The target is a response regulator from an Oceanospirillaceae bacterium.

Target sequence: MKRSVLIIDDDQFTVEAAREMLAPYYKLFFAIEAKTGLNIALRHKPDLILLDLKMPKLGGFEFIEAYRKAADDEMPFIVMSAHTSDEMKHRADELGVLYFIEKPLNATFLPLAIEAIFEGLDLQKQQGISSKQ

Starting minibinder sequence: MKTLKEIKRKVKKKARKIRKEVFEILKEDPDISLETFKEKMQALYEEAAKDLNDEERELFEGLFEVVYNFFLKLWEKMNQ

A model of the two together, with the target as the first chain:
């Protein structure tokens, strides 16, 4: 059975690139608006969310906050941005984001990064080490 | 010359080995300090990287960063 990934990005070029890179490996959900993405995430509970930080109306960090208020789970997030700053990295860390990817997406690296995160989560569960609050 | 497929396989194998070794560190020393934990992870990286060429190293460095950040987050959760 394939793991599922939700990609949320208002840039159609990035969405199509992610589809091409990830469709061979994962079941994919897509959203070009944060509200649509939130509805999909809550309904389908994907195994990981790949999330753009700069979107109209509701930015990526605000999306994560909204999701965590609406759901009581440890949804894995990877965030994407065309521009990276220390402030953005710090805020991502505070929200428990697992990785920060600089755009444009890399076809060799992106699938490897997602696989590594899934393998880490699987081994953590197998080893019985819980993320304690 | 190695193909991209062979490069990916090599760097994935190294990353998986490091991941297993880091989990063992946490199991054997659940009270490990952040400083010591970072040092041990970096040492594993340096040893694994010794036999990599420039192309392999570039890809491996990126993949190790994913693994490293994953374990920093795990360490923080275990200690909060």
């Amino acid at each position: 059975m394939k793991r599922s990934v939700l990609i949320i990005d208002d840039d159609q070029f990035t969405v199509e690139a992610a589809r091409e890179m990830l469709a061979p490996y994962y079941k994919l959900f897509f959203a070009i608006e944060a509200k649509t993405g939130l509805n999909i995430a809550l309904r389908h509970k994907p195994d990981l969310i790949l999330l753009d930080l700069k979107m109209p109306k509701l930015g990526g960090f605000e999306f994560i906050e909204a999701y965590r208020k609406a759901a009581d789970d440890e949804m894995p997030f990877i965030v994407m941005s065309a521009h990276t700053s220390d402030e953005m990295k710090h805020r991502a860390d505070e929200l428990g984001v697992l990785y920060f990817i600089e755009k444009p997406l890399n076809a060799t690296f992106l699938p490897l990064a997602i696989e590594a995160i899934f393998e880490g989560l699987d081994l953590q569960k197998q080893q019985g080490i819980s993320s304690k609050q | 010359m190695k193909t991209l497929k062979e490069i990916k396989r090599k760097v994935k194998k190294k990353a998986r080995k490091i991941r297993k070794e880091v989990f063992e560190i946490l199991k054997e020393d659940p009270d490990i300090s952040l400083e010591t934990f970072k040092e041990k992870m970096q040492a594993l990286y340096e040893e694994a990287a010794k036999d990599l060429n420039d192309e392999e190293r570039e890809l491996f460095e990126g993949l190790f960063e994913v693994v490293y950040n994953f374990f920093l987050k795990l360490w923080e959760k275990m200690n909060q």

Every structure and every effect on binding described here is computed rather than measured.

The predicted outcome of F70L/K77F for engagement of the target is a large loss. In the starting design, F70 on binder helix 3 rests against target G120 and L121, while binder K77 meets target S131. The variant cannot be placed reliably, so its contacts are unknown. Leucine may cover the flat surface at the glycine less well than a ring, but either swap could be responsible. The starting design remains the current lead.

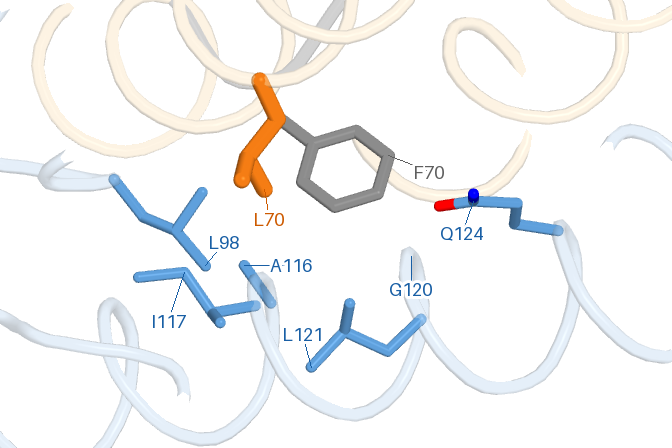
F70L, overlaid on the earlier pose near target G120 and L121, with the old side chain gray, the new one orange and target residues blue. Each close-up shows one of several predicted models, with close polar atoms joined by dashes; a bond that most other predictions lack is treated as absent in the text.

Our model suggests that L44F/N79Q enhances recognition of the target. Neither binder position, 44 on helix 2 or 79 on helix 3, keeps a stable contact with the target before or after, so the contacts do not explain the gain. Both swaps are carried forward in the current lead.

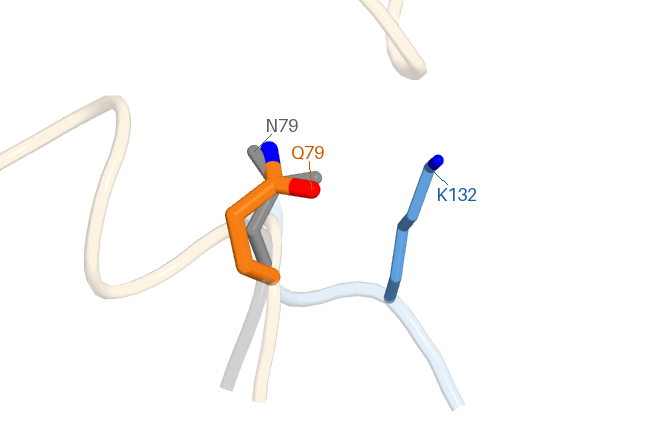
N79Q on the binder, shown with target K132.

Set against the current lead, E65D/K73H is predicted to bind better. On helix 3, the shorter D65 keeps the hydrogen bond and packing with target Y99. H73 gives up lysine's packing and salt bridge with target D93 but stays against target G96 and L98, and binder R16 gains packing with target E119. Shorter side chains may fit here more neatly, though neither swap is tested alone. This variant becomes the current lead.

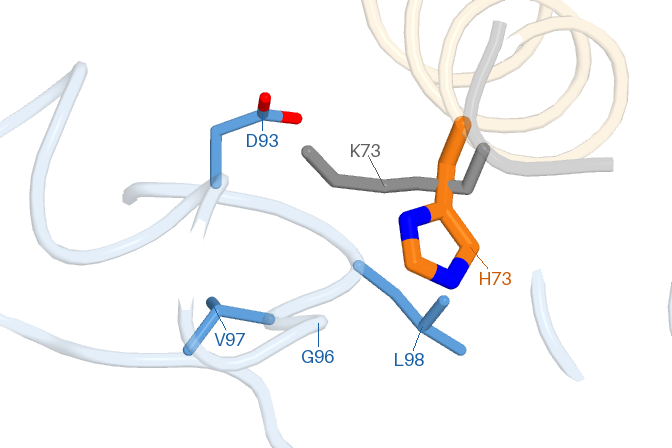
K73H beside target D93, G96, V97 and L98.

If K12I/R19S is introduced into helix 1, binding is expected to stay about the same. I12 lies against target L112 and E115, without lysine's salt bridge to the latter. S19 loses arginine's hydrogen bond to the target A116 backbone and its salt bridge to E119, and only grazes E119 and L123. New packing by binder K8, K20 and F70 may compensate. Neither swap is kept.

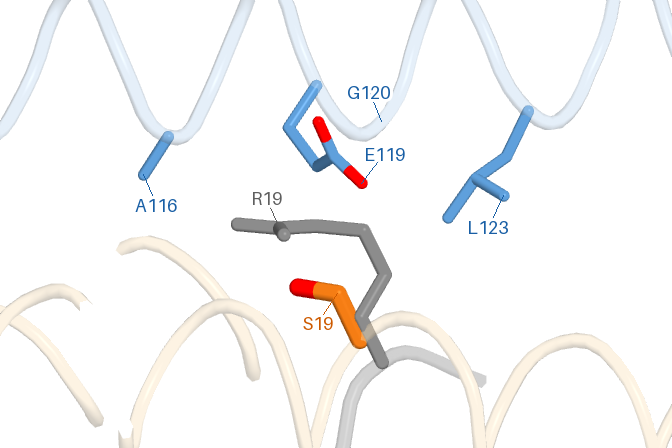
R19S with target A116, E119, G120 and L123.

For D65I/M78F, the computed outcome is a large loss of engagement. In the current lead, these helix 3 positions meet target Y99 and I129, respectively; the variant has no dependable bound arrangement. An isoleucine side chain cannot hydrogen-bond to tyrosine, which is a plausible cost, but the bulkier F78 may also contribute.

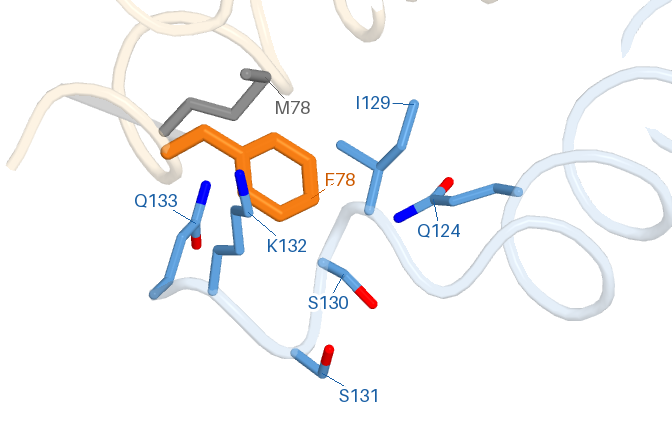
M78F, overlaid on the earlier pose near target Q124 and I129.

The model suggests that R16M/F23L severely hinders recognition. On helix 1, M16 still touches target E119 but loses arginine's salt bridges to E115 and E119. L23 reaches only target L123, where phenylalanine also reaches Q124, Q127 and I129. Lost charge pairing and reduced coverage could both matter.

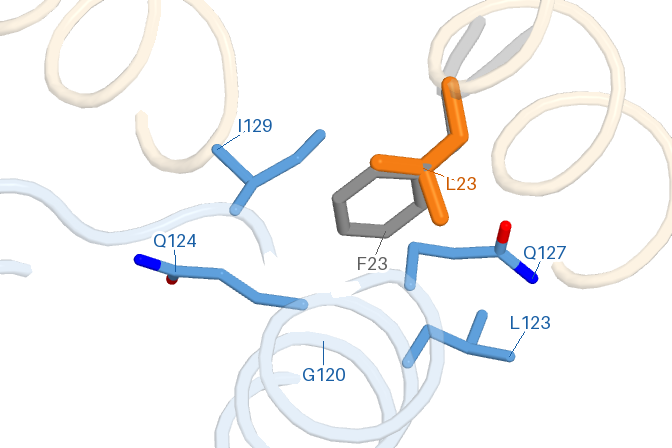
F23L with target L123, Q124, Q127 and I129.

Compared with the current lead, K12R/E24A is indistinguishable in predicted binding. R12 preserves the positive charge and the salt bridge to target E115, while its packing shifts from target L112 to E115. Binder position 24, also on helix 1, makes no lasting contact with either side chain. The current lead is unchanged.

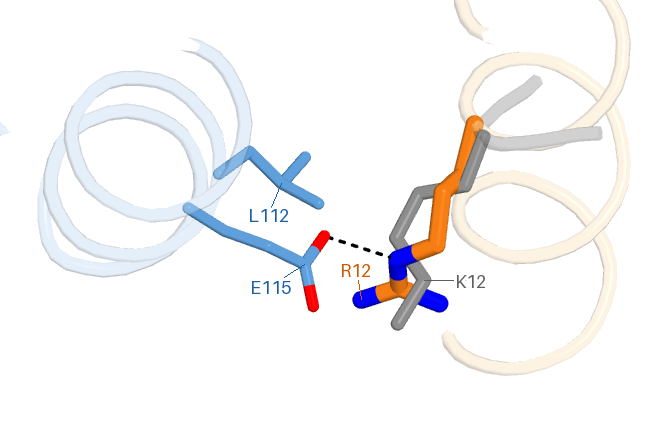
K12R beside target L112 and E115.

With K12R/F23V in the binder, modelled binding stays about level, and the swaps are left behind. R12 again pairs with target E115, and the small V23 still reaches target L123 and Q127. The ring at binder position 23 thus appears dispensable. That makes R16M the likelier cause of the R16M/F23L loss, although leucine and valine need not behave alike.

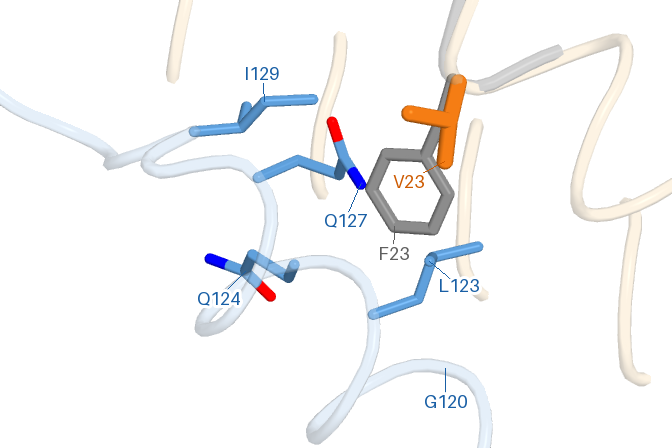
F23V with target L123, Q124, Q127 and I129.

The predicted outcome of E46D/E76A is essentially no change in engagement. Binder position 46, on helix 2, has no persistent target contact either way. E76A removes a helix 3 negative charge close to target D93, which might be expected to help, so that repulsion is probably minor. The current lead stands.

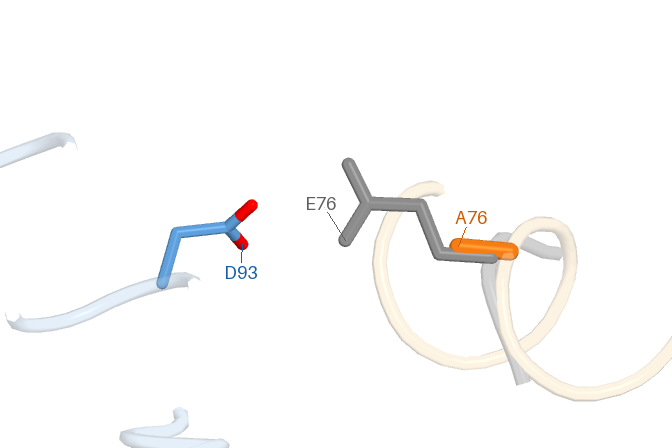
E76A on the binder, shown with target D93.

Our model suggests that K8L/R19Y has little effect on recognition. On helix 1, L8 leans on target L112 as lysine does. Y19 keeps the hydrogen bond to the target A116 backbone and spreads over A116, E119, G120 and L123. This broader packing may offset the loss of salt bridges from binder R19 to target E119 and from binder R16 to target E115. The variant is not adopted.

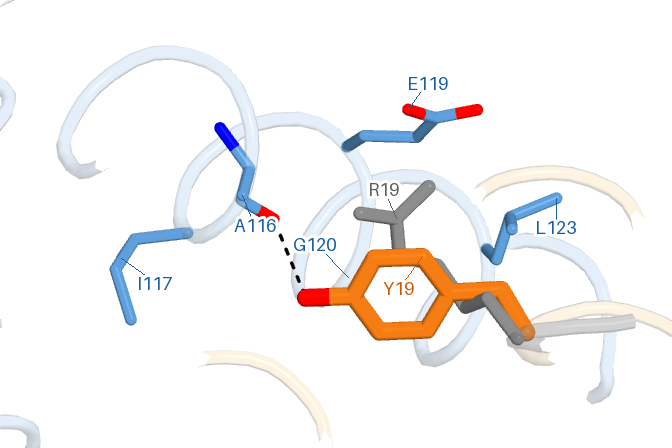
R19Y with target A116, E119, G120 and L123.

Set against the current lead, K12I/L26A is far inferior in computed binding. I12 keeps target L112 but loses the salt bridge to E115, a loss tolerated in K12I/R19S. Suspicion therefore falls on L26A, although L26 has no stable target contact and A26 only brushes target I129. The leucine may support helix 1 within the binder's own fold, which these contacts cannot establish.

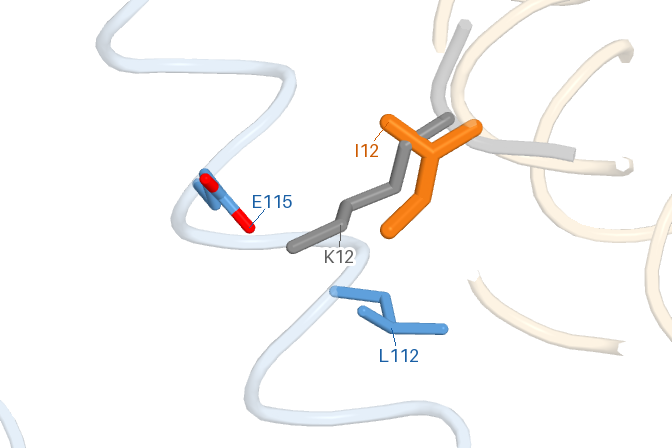
K12I beside target L112 and E115.

If P30Y/L63F is introduced, binding is predicted to weaken sharply, and no trustworthy pose emerges. In the current lead, L63 on helix 3 sits against target L112, while P30 lies in a binder loop without a steady target partner. A ring may crowd the leucine pairing, or tyrosine may disturb the loop.

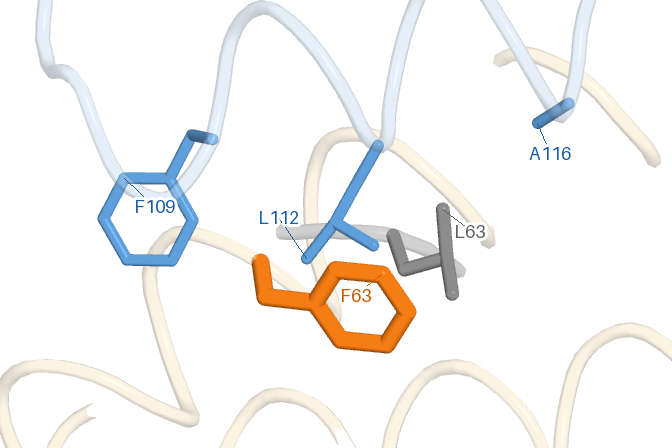
L63F with target F109, L112 and A116.

The modelled outcome of L4D/R19W for engagement is a loss. On helix 1, D4 gives up leucine's faint touch on target T108. W19 covers target A116, E119, G120 and L123 without arginine's hydrogen bond or salt bridge, and binder R16 loses its bridge to target E115. Since serine and tyrosine are tolerated at 19, the cost may lie in tryptophan's greater bulk or in the aspartate at 4.

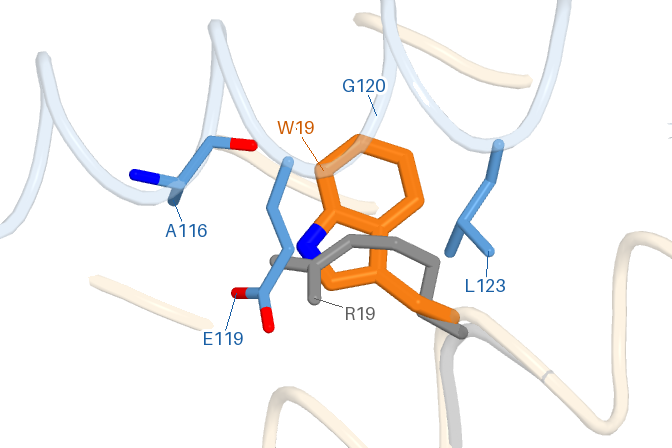
R19W with target A116, E119, G120 and L123.

The model suggests that K8R/R19A leaves recognition much as it is. A19 retains only a glancing contact with target L123, while R8 reaches target T108 as well as L112, and binder F70 adds packing with target L98 and I117. Arginine at 19 again seems replaceable, at least when packing grows elsewhere. Neither swap is carried forward.

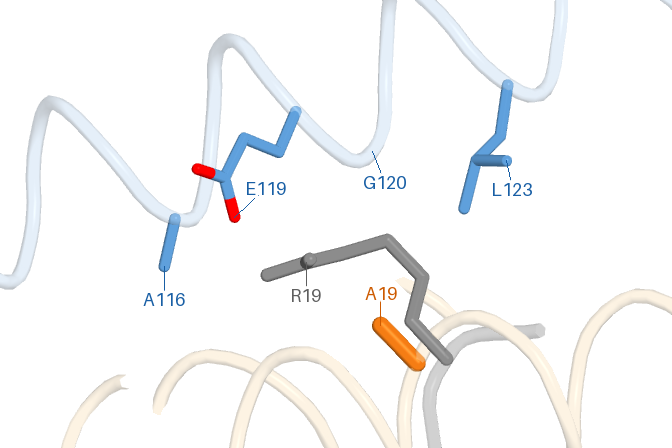
R19A with target A116, E119, G120 and L123.

Next to the current lead, K12N/L59E has far poorer predicted binding, with no reliable placement on the target. L59 on binder helix 3 normally covers target T108 and L112, where a carboxylate would probably be costly to bury. Binder position 12 accepts isoleucine and arginine in other variants, which points toward L59E without clearing asparagine.

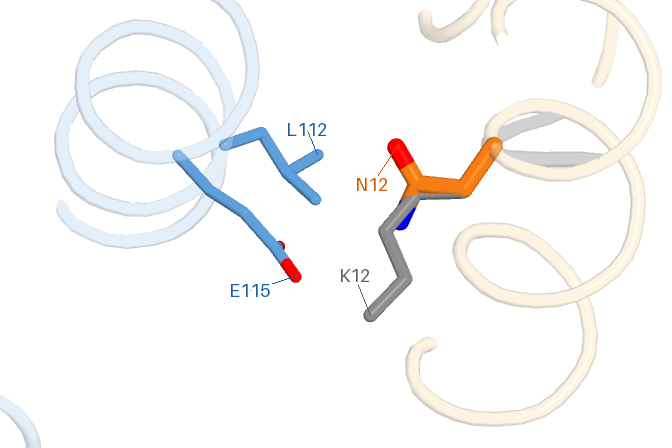
K12N, overlaid on the earlier pose beside target L112 and E115.

If K8V/P30E is introduced, binding is expected to remain about the same, so the current lead holds. V8 keeps the contact with target L112, and E30, like proline, does not engage the target steadily. The binder loop apparently can do without proline, which makes L63F the stronger suspect in P30Y/L63F.

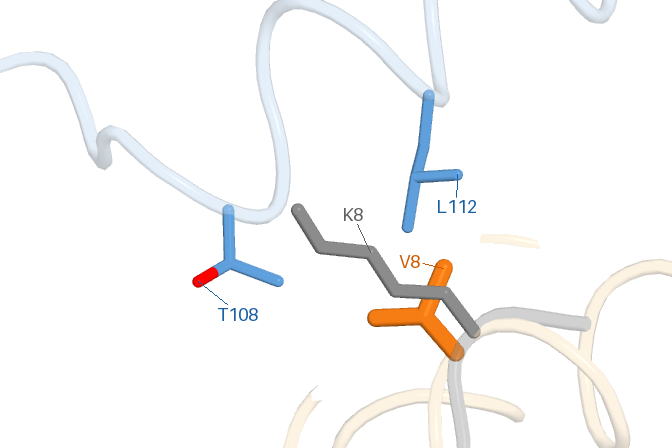
K8V beside target T108 and L112.

The predicted outcome of L4Y/D65F is a large loss of engagement. Y4 loses the light contact with target T108, and F65 merely skims target Y99, where aspartate packs and hydrogen-bonds. Together with D65I/M78F, this suggests that Y99 prefers a hydrogen-bond acceptor. However, both swaps at binder position 4 also occur in losing variants, so the cause remains open.

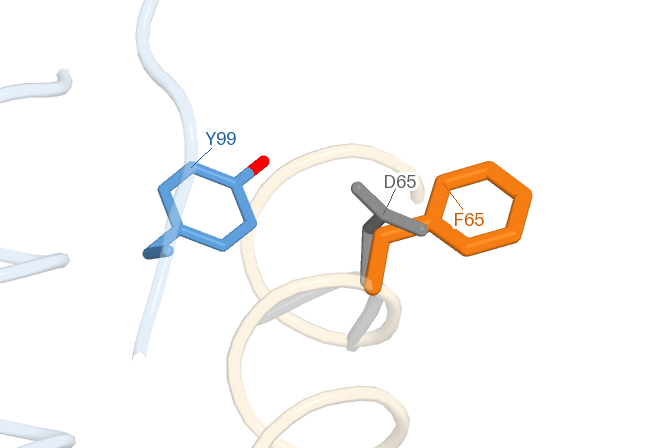
D65F on the binder, shown with target Y99.

The best design overall is L44F/E65D/K73H/N79Q, which is predicted to bind better than the start and has a confidently modelled interface.

Final sequence: MKTLKEIKRKVKKKARKIRKEVFEILKEDPDISLETFKEKMQAFYEEAAKDLNDEERELFEGLFDVVYNFFLHLWEKMQQ

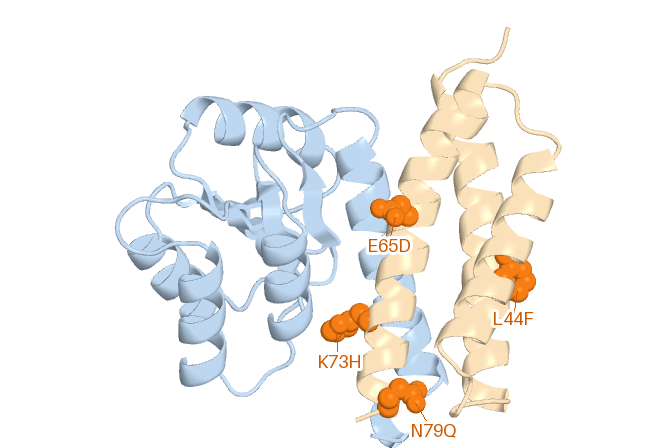
The final complex, with the target pale blue, the binder pale orange and side chains that differ from the start as orange spheres.

The predictions favor a binder that lays nonpolar helix 3 side chains on the target: L59 and L63 against target L112, V66 against target Y99, F109, A113 and I117, F70 over target G120 and L121, and L74 and M78 against target I129. V66 and L74 are never varied, so their case rests on contacts alone. Alongside these, the favored pair is aspartate at 65, hydrogen-bonded to target Y99, and histidine at 73, against target G96 and L98. Binder F44 and Q79 are worth keeping together, though their benefit is unexplained.

On helix 1, the predictions favor a positive R16 facing target E115 and E119, and a nonpolar residue at 23 that reaches target L123 and Q127. Binder positions 8, 12 and 19 accept varied side chains without a gain. The changes to avoid, each inferred from paired swaps, are a charge at 59, extra bulk at 63, a hydrophobic residue at 65, a smaller one at 70, and removal of R16. Binder L4 and L26 also deserve caution, despite having little or no contact with the target.